# Designing a minibinder against the YjcQ protein from Bacillota

Target sequence: MNDNFKCIYKILRTLEKAMDCPEFDLAQIDHNTLEISKERWARYLEMMADIGYIKGIRVYEDVTGGTVVDNQGIRITLKGLEYLSENTIMQRMYKTAKGIKEITPGL

Starting binder sequence: SNLSIPNQILLDDMRETIRKFLAENPDLKAEYAASIATGKDSGTWGQIKAALRKLMKEILDGITEDDLDEFFRSLQ

All structures and binding effects described here are computed predictions rather than measurements.

## The surface around target M93 and Y94

What does T17I, in the binder's helix 1, do to the starting design?

Result: The edit is predicted to be harmless, with no clear gain, so the starting design remains the running best. Threonine rests against target M90 and Y94. Isoleucine keeps only Y94, while binder D13 adds packing against target R13.

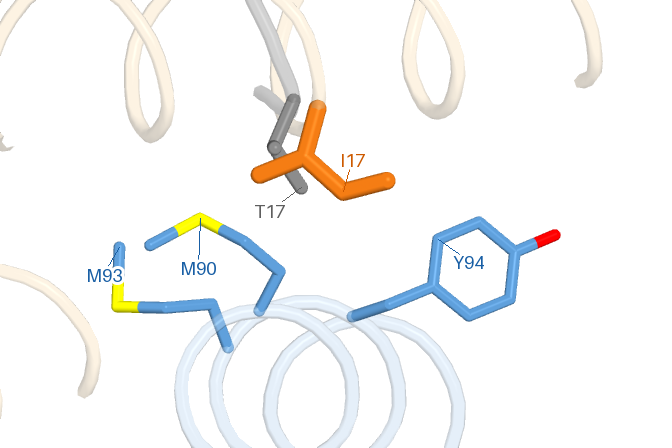
T17I near target M90, M93 and Y94, with the old side chain gray, the new one orange and target residues blue. Throughout, dashed lines are the polar contacts of just the one model drawn; the description keeps to bonds found in a majority of the models.

How does M56F, in the binder's helix 3, fare?

Result: The modelled interface deteriorates. Both side chains meet target M93, but binder I59 loses target I89, and a backbone hydrogen bond to target K6 passes from binder E58 to I59. The rigid ring may disturb neighbors that flexible methionine accommodates.

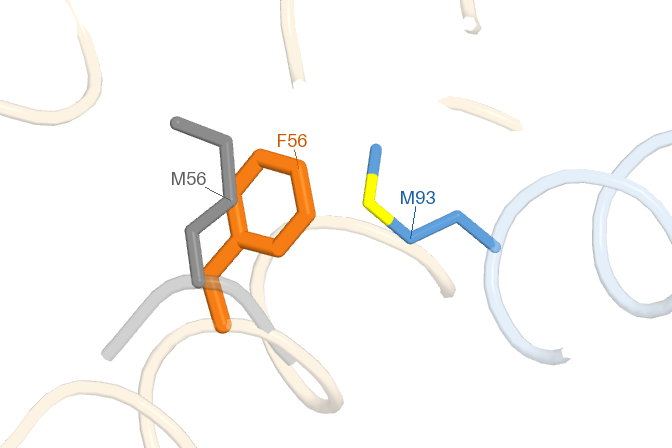
M56F beside target M93.

## The start of binder helix 1

What follows from introducing proline with I5P?

Result: It is predicted to destabilize the complex greatly. Isoleucine lies against target Q28, whereas proline only grazes Q28 and T33. Lost packing probably contributes, as may proline's constraint on the backbone.

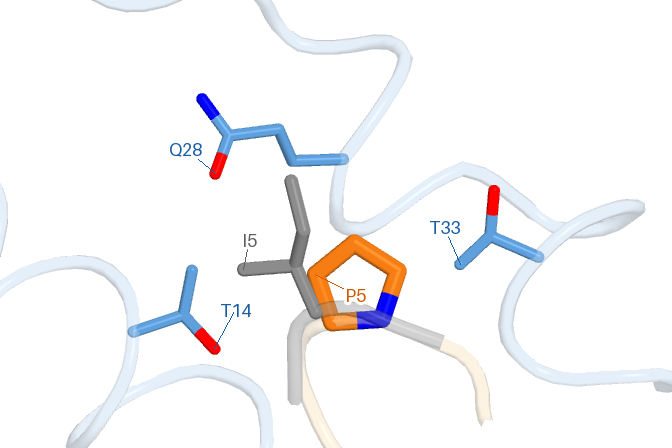
I5P with target T14, Q28 and T33.

What about a small polar residue there, I5S?

Result: This variant is disfavored by the calculation. Serine gives up the contact with target Q28 and finds no lasting partner, which suggests that position 5 needs enough bulk to reach the target.

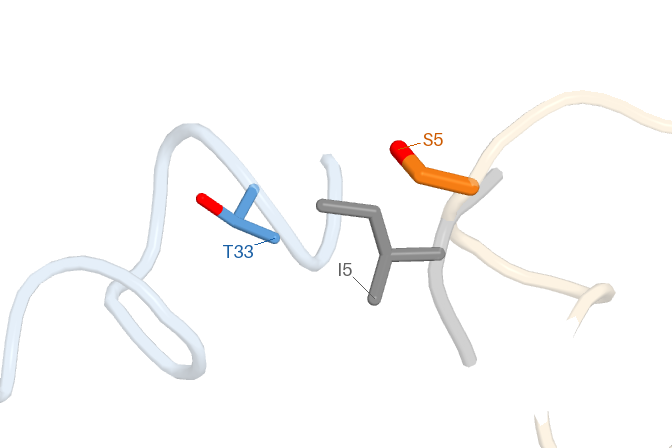
I5S near target T33, with the old binder overlaid on the new pose.

What happens when P6V replaces the neighboring proline?

Result: Predicted binding diminishes sharply. Proline nestles among target K10, Q28, T33 and L34, but valine retains only K10, and binder N7 loses its hydrogen bond to that lysine. The compact ring may both fit this hollow and position the next residue.

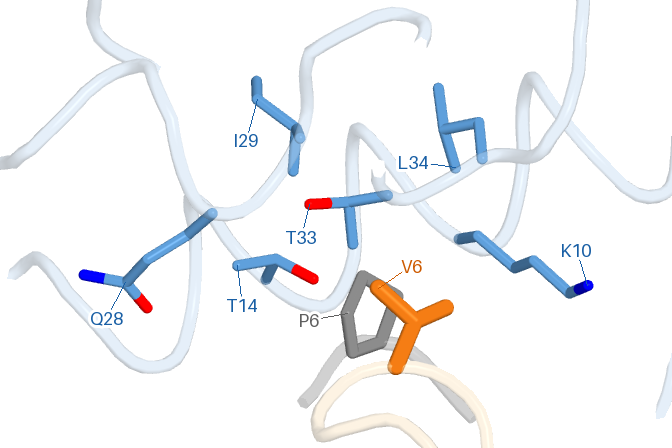
P6V among target K10, Q28, T33 and L34.

## Along binder helices 1 and 2

How does the middle of helix 1 respond to M14Y?

Result: The edit is predicted to be harmful. Tyrosine keeps methionine's contacts with target M90 and M93 and also reaches I89, but binder I59 loses its own contact with I89. The larger ring seems to compete with helix 3 for that surface.

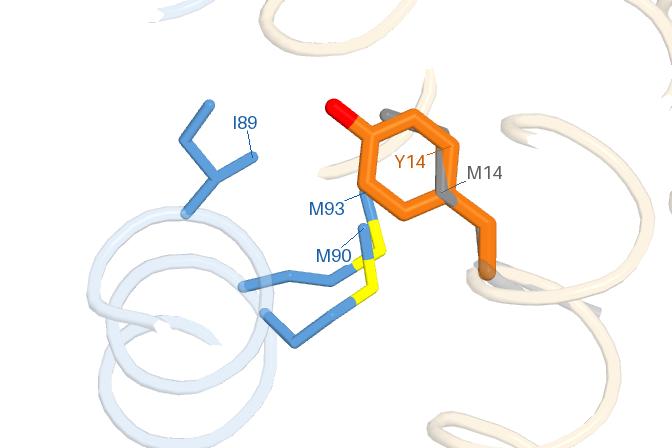
M14Y beside target I89, M90 and M93.

What is the effect of D27L, in helix 2?

Result: Predicted binding is about the same, and the edit is not kept. Aspartate has no steady partner on the target. In the variant, both leucine and binder T44 reach target L107, while binder D13 loses its hydrogen bond to target Y9. Contact with the target's possibly mobile last residue may be worth little.

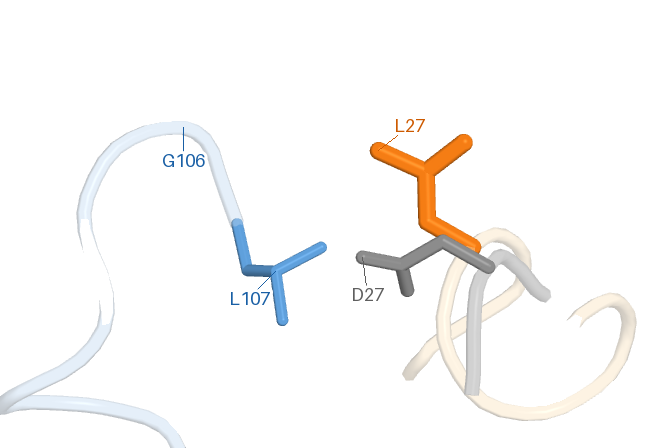
D27L near target G106 and L107.

Back in helix 1, what does N7W do?

Result: The modelled interface deteriorates badly. Asparagine hydrogen-bonds to target K10, whereas tryptophan makes no lasting contact. Binder I5 and L10 also lose their packing against target Q28 and K10, respectively, and binder E58 its backbone bond to target K6. The bulky ring apparently unsettles the whole neighborhood.

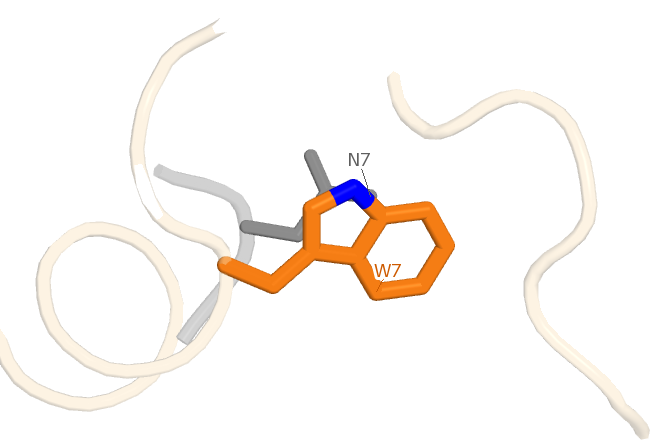
N7W, with the old binder superimposed on the new pose.

How does P6I compare with the running best?

Result: The calculation strongly disfavors it. Isoleucine keeps target K10, T33 and L34 and trades Q28 for I29, yet polar links vanish: binder N7 to target K10, binder D13 to target Y9, and binder D61 to target K6. As with valine, a branched hydrophobic side chain seems unable to reproduce proline's geometry.

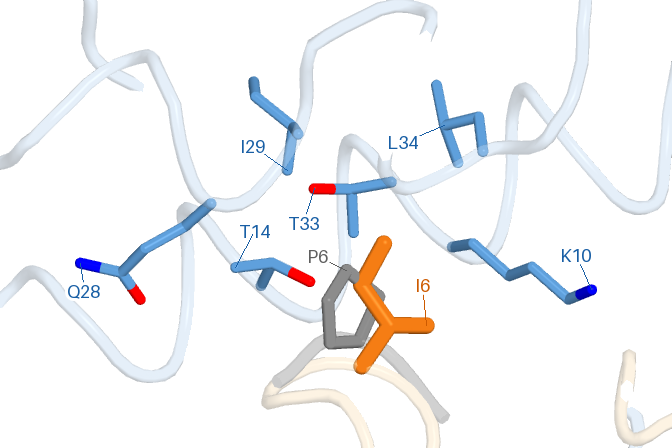
P6I among target K10, Q28, I29, T33 and L34.

## Binder helix 3 and the site at target K10

What comes of L55I, which moves a side-chain branch in helix 3?

Result: The modelled interface improves, and this variant becomes the running best. Isoleucine preserves leucine's contacts with target R92 and M93 and takes over target T96 from binder L52. Binder L10 gains target R13, while binder D13 loses its hydrogen bond to target Y9. Branching nearer the backbone may seat the helix better, though these exchanges do not settle the cause.

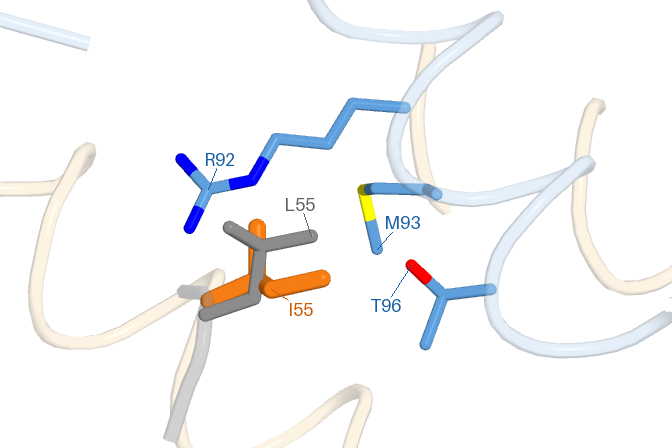
L55I against target R92, M93 and T96.

With L55I in place, what does N7D do?

Result: It is predicted to boost binding, so N7D/L55I is now the running best. The hydrogen bond to target K10 becomes a salt bridge, with no other contact changing. Unlike tryptophan, aspartate keeps asparagine's size, and its attraction to the positive lysine is the likely benefit.

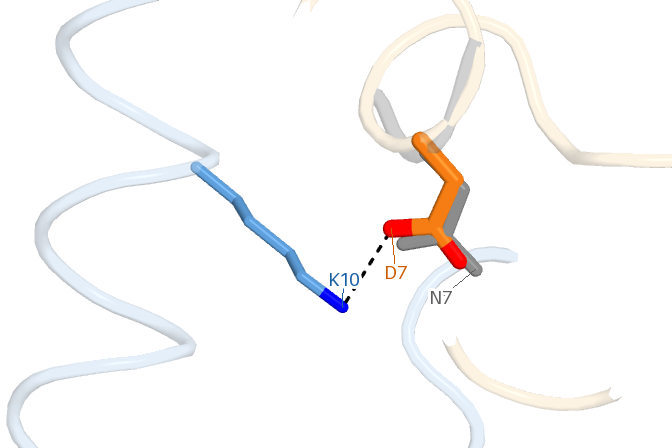
N7D facing target K10.

How does Q47L, earlier in helix 3, fare?

Result: The calculation is indifferent, and glutamine stays. Glutamine only brushes target I100. Leucine settles against target T104, which also gains a hydrogen bond with binder T44. T104 lies in a loop, whose flexibility may limit the value of these contacts.

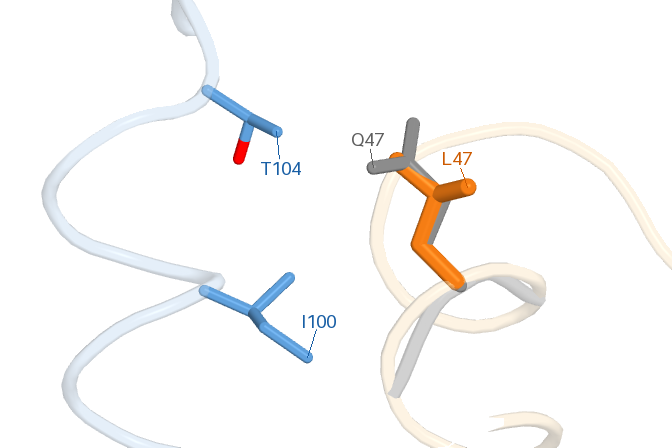
Q47L near target I100 and T104.

What happens when I48E puts a charge next door?

Result: The edit is predicted to destabilize the complex. Isoleucine sits against target A97 and I100. With glutamate the pose shifts, and the side chain meets target P105 and hydrogen-bonds to the G106 backbone. Binder D13 and M14 move from target M90 to I89, and binder F21 loses target Y94. The original nonpolar patch probably suits a carboxylate poorly.

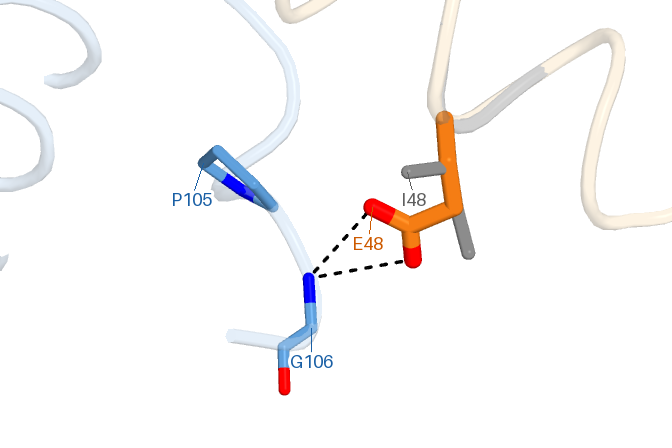
I48E with target P105 and G106, the old binder overlaid on the new pose.

What does enlarging a small helix 3 residue with A51L do?

Result: Predicted binding diminishes. Alanine scarcely reaches target T96 and I100. Leucine packs against both, but binder F21 loses target K101. Extra bulk here may wedge another part of the interface away.

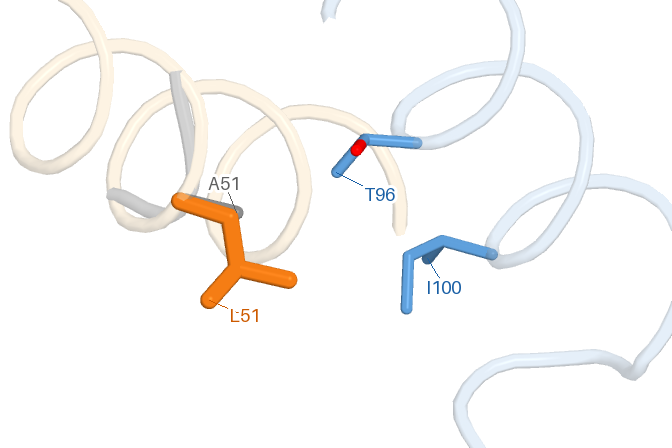
A51L beside target T96 and I100.

## Across binder helices 1 and 3

What is the effect of I5T, near the start of helix 1?

Result: It is predicted to be harmless, though the running best keeps isoleucine. Threonine maintains the packing against target Q28 that serine and proline lose. Like isoleucine it branches at the beta carbon, so shape may matter more here than hydrophobicity.

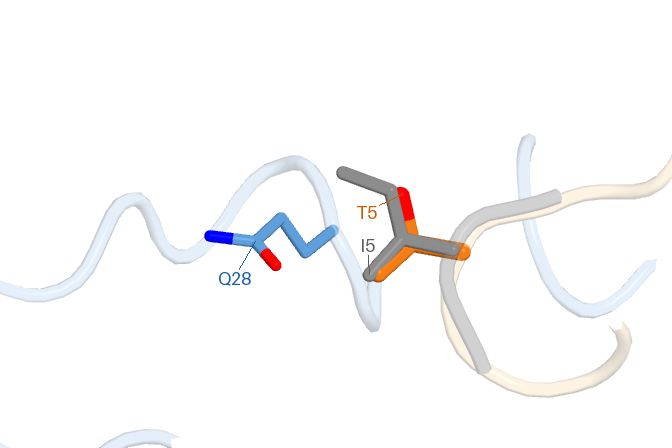
I5T next to target Q28.

How does helix 3 respond to an aromatic ring, Q47Y?

Result: The modelled interface is about as good as before, and the edit is dropped. Tyrosine, like glutamine, merely skims target I100. Together with Q47L, this suggests a tolerant position at the rim.

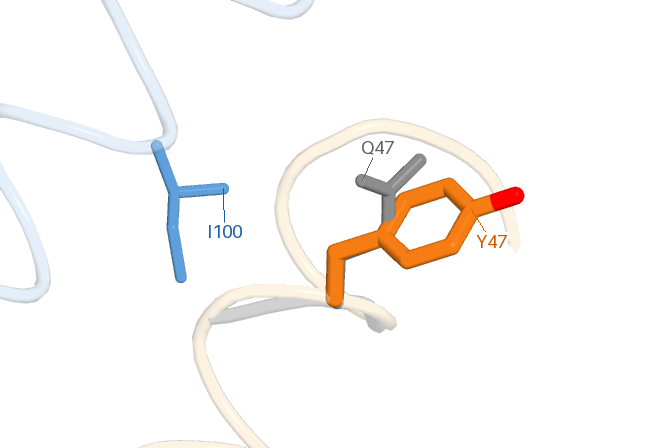
Q47Y near target I100.

What follows from I9D, in helix 1?

Result: The edit is predicted to be very harmful. Isoleucine lies across target R13, T14 and K17, while aspartate hardly reaches K17. Despite some new contacts elsewhere, binder I5 and P6 lose target Q28, and binder L10 loses target K10. Arginine and lysine have long hydrocarbon stems, and covering them seems to matter more here than offering an opposite charge.

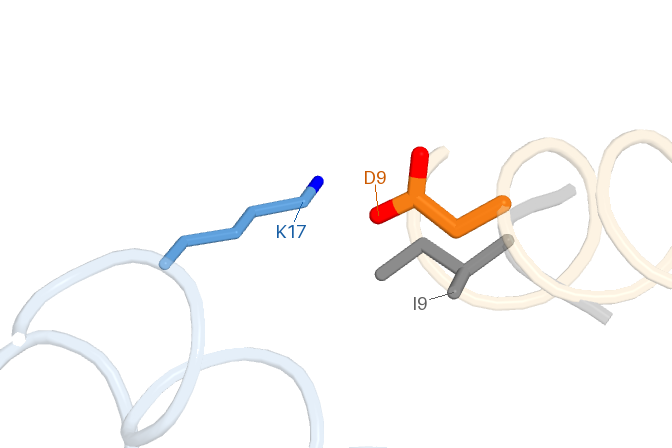
I9D near target K17, with the old binder superimposed on the new pose.

One turn further along, what does D13S do?

Result: Predicted binding falls steeply. Serine still touches target M90 but cannot form aspartate's salt bridge with target R13. Losing that charge pair is the likely cause, and new packing between binder I18 and target M93 does not compensate.

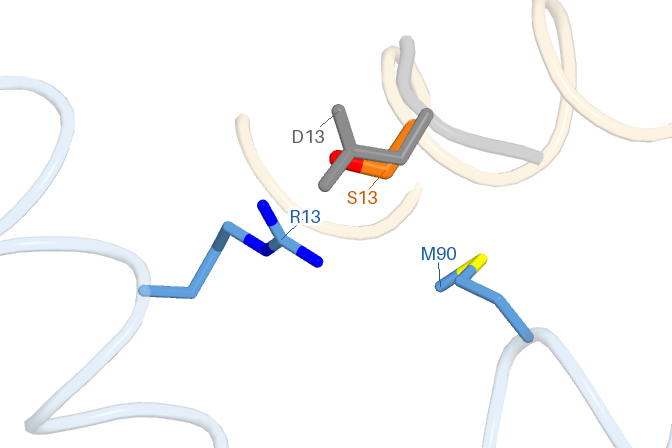
D13S with target R13 and M90.

How does I55E, in helix 3, compare with the running best?

Result: The calculation rates them about equally, so isoleucine stays. Glutamate gives up target R92 and M93 but keeps T96 and hydrogen-bonds to it. Binder E58 loses its salt bridge with target R92, while binder I59 and D61 gain target M1 and E35, respectively. Isoleucine and glutamate both reach T96, which leucine does not, so that contact may matter more than hydrophobicity.

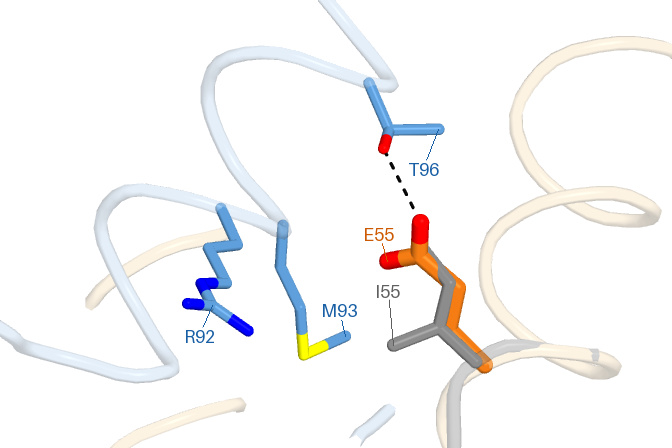
I55E against target R92, M93 and T96.

## The whole interface

The best design overall is N7D/L55I, which is predicted to bind far better than the starting design and has a confidently modelled interface.

Final binder sequence: SNLSIPDQILLDDMRETIRKFLAENPDLKAEYAASIATGKDSGTWGQIKAALRKIMKEILDGITEDDLDEFFRSLQ

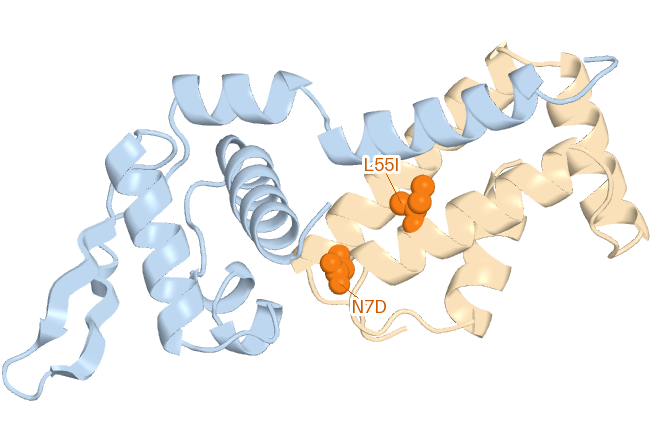
The final complex, with the target pale blue, the binder pale orange and the side chains changed by N7D/L55I as orange spheres.

On binder helix 1, the predictions favor acidic residues at positions 7 and 13, paired with target K10 and R13. Around them they favor close packing: proline at 6, a beta-branched residue at 5 against target Q28, and hydrophobic isoleucine at 9, despite the positive charges nearby.

Along the target helix from I89 to K101, the predictions favor methionine over the aromatic residues tried at binder positions 14 and 56, a nonpolar side chain at 48, a small one at 51, and one at 55 that reaches target T96. Binder L10 and F21 also pack into the modelled interface, though no variant tests them. Binder positions 17, 27 and 47 accept the edits tried without clear gain.

The calculation argues against extra bulk at binder positions 7, 14, 51 and 56, an acid at 9 or 48, serine or proline at 5, and the loss of P6 or D13. A new local contact is often predicted to bring no benefit when it displaces a contact elsewhere.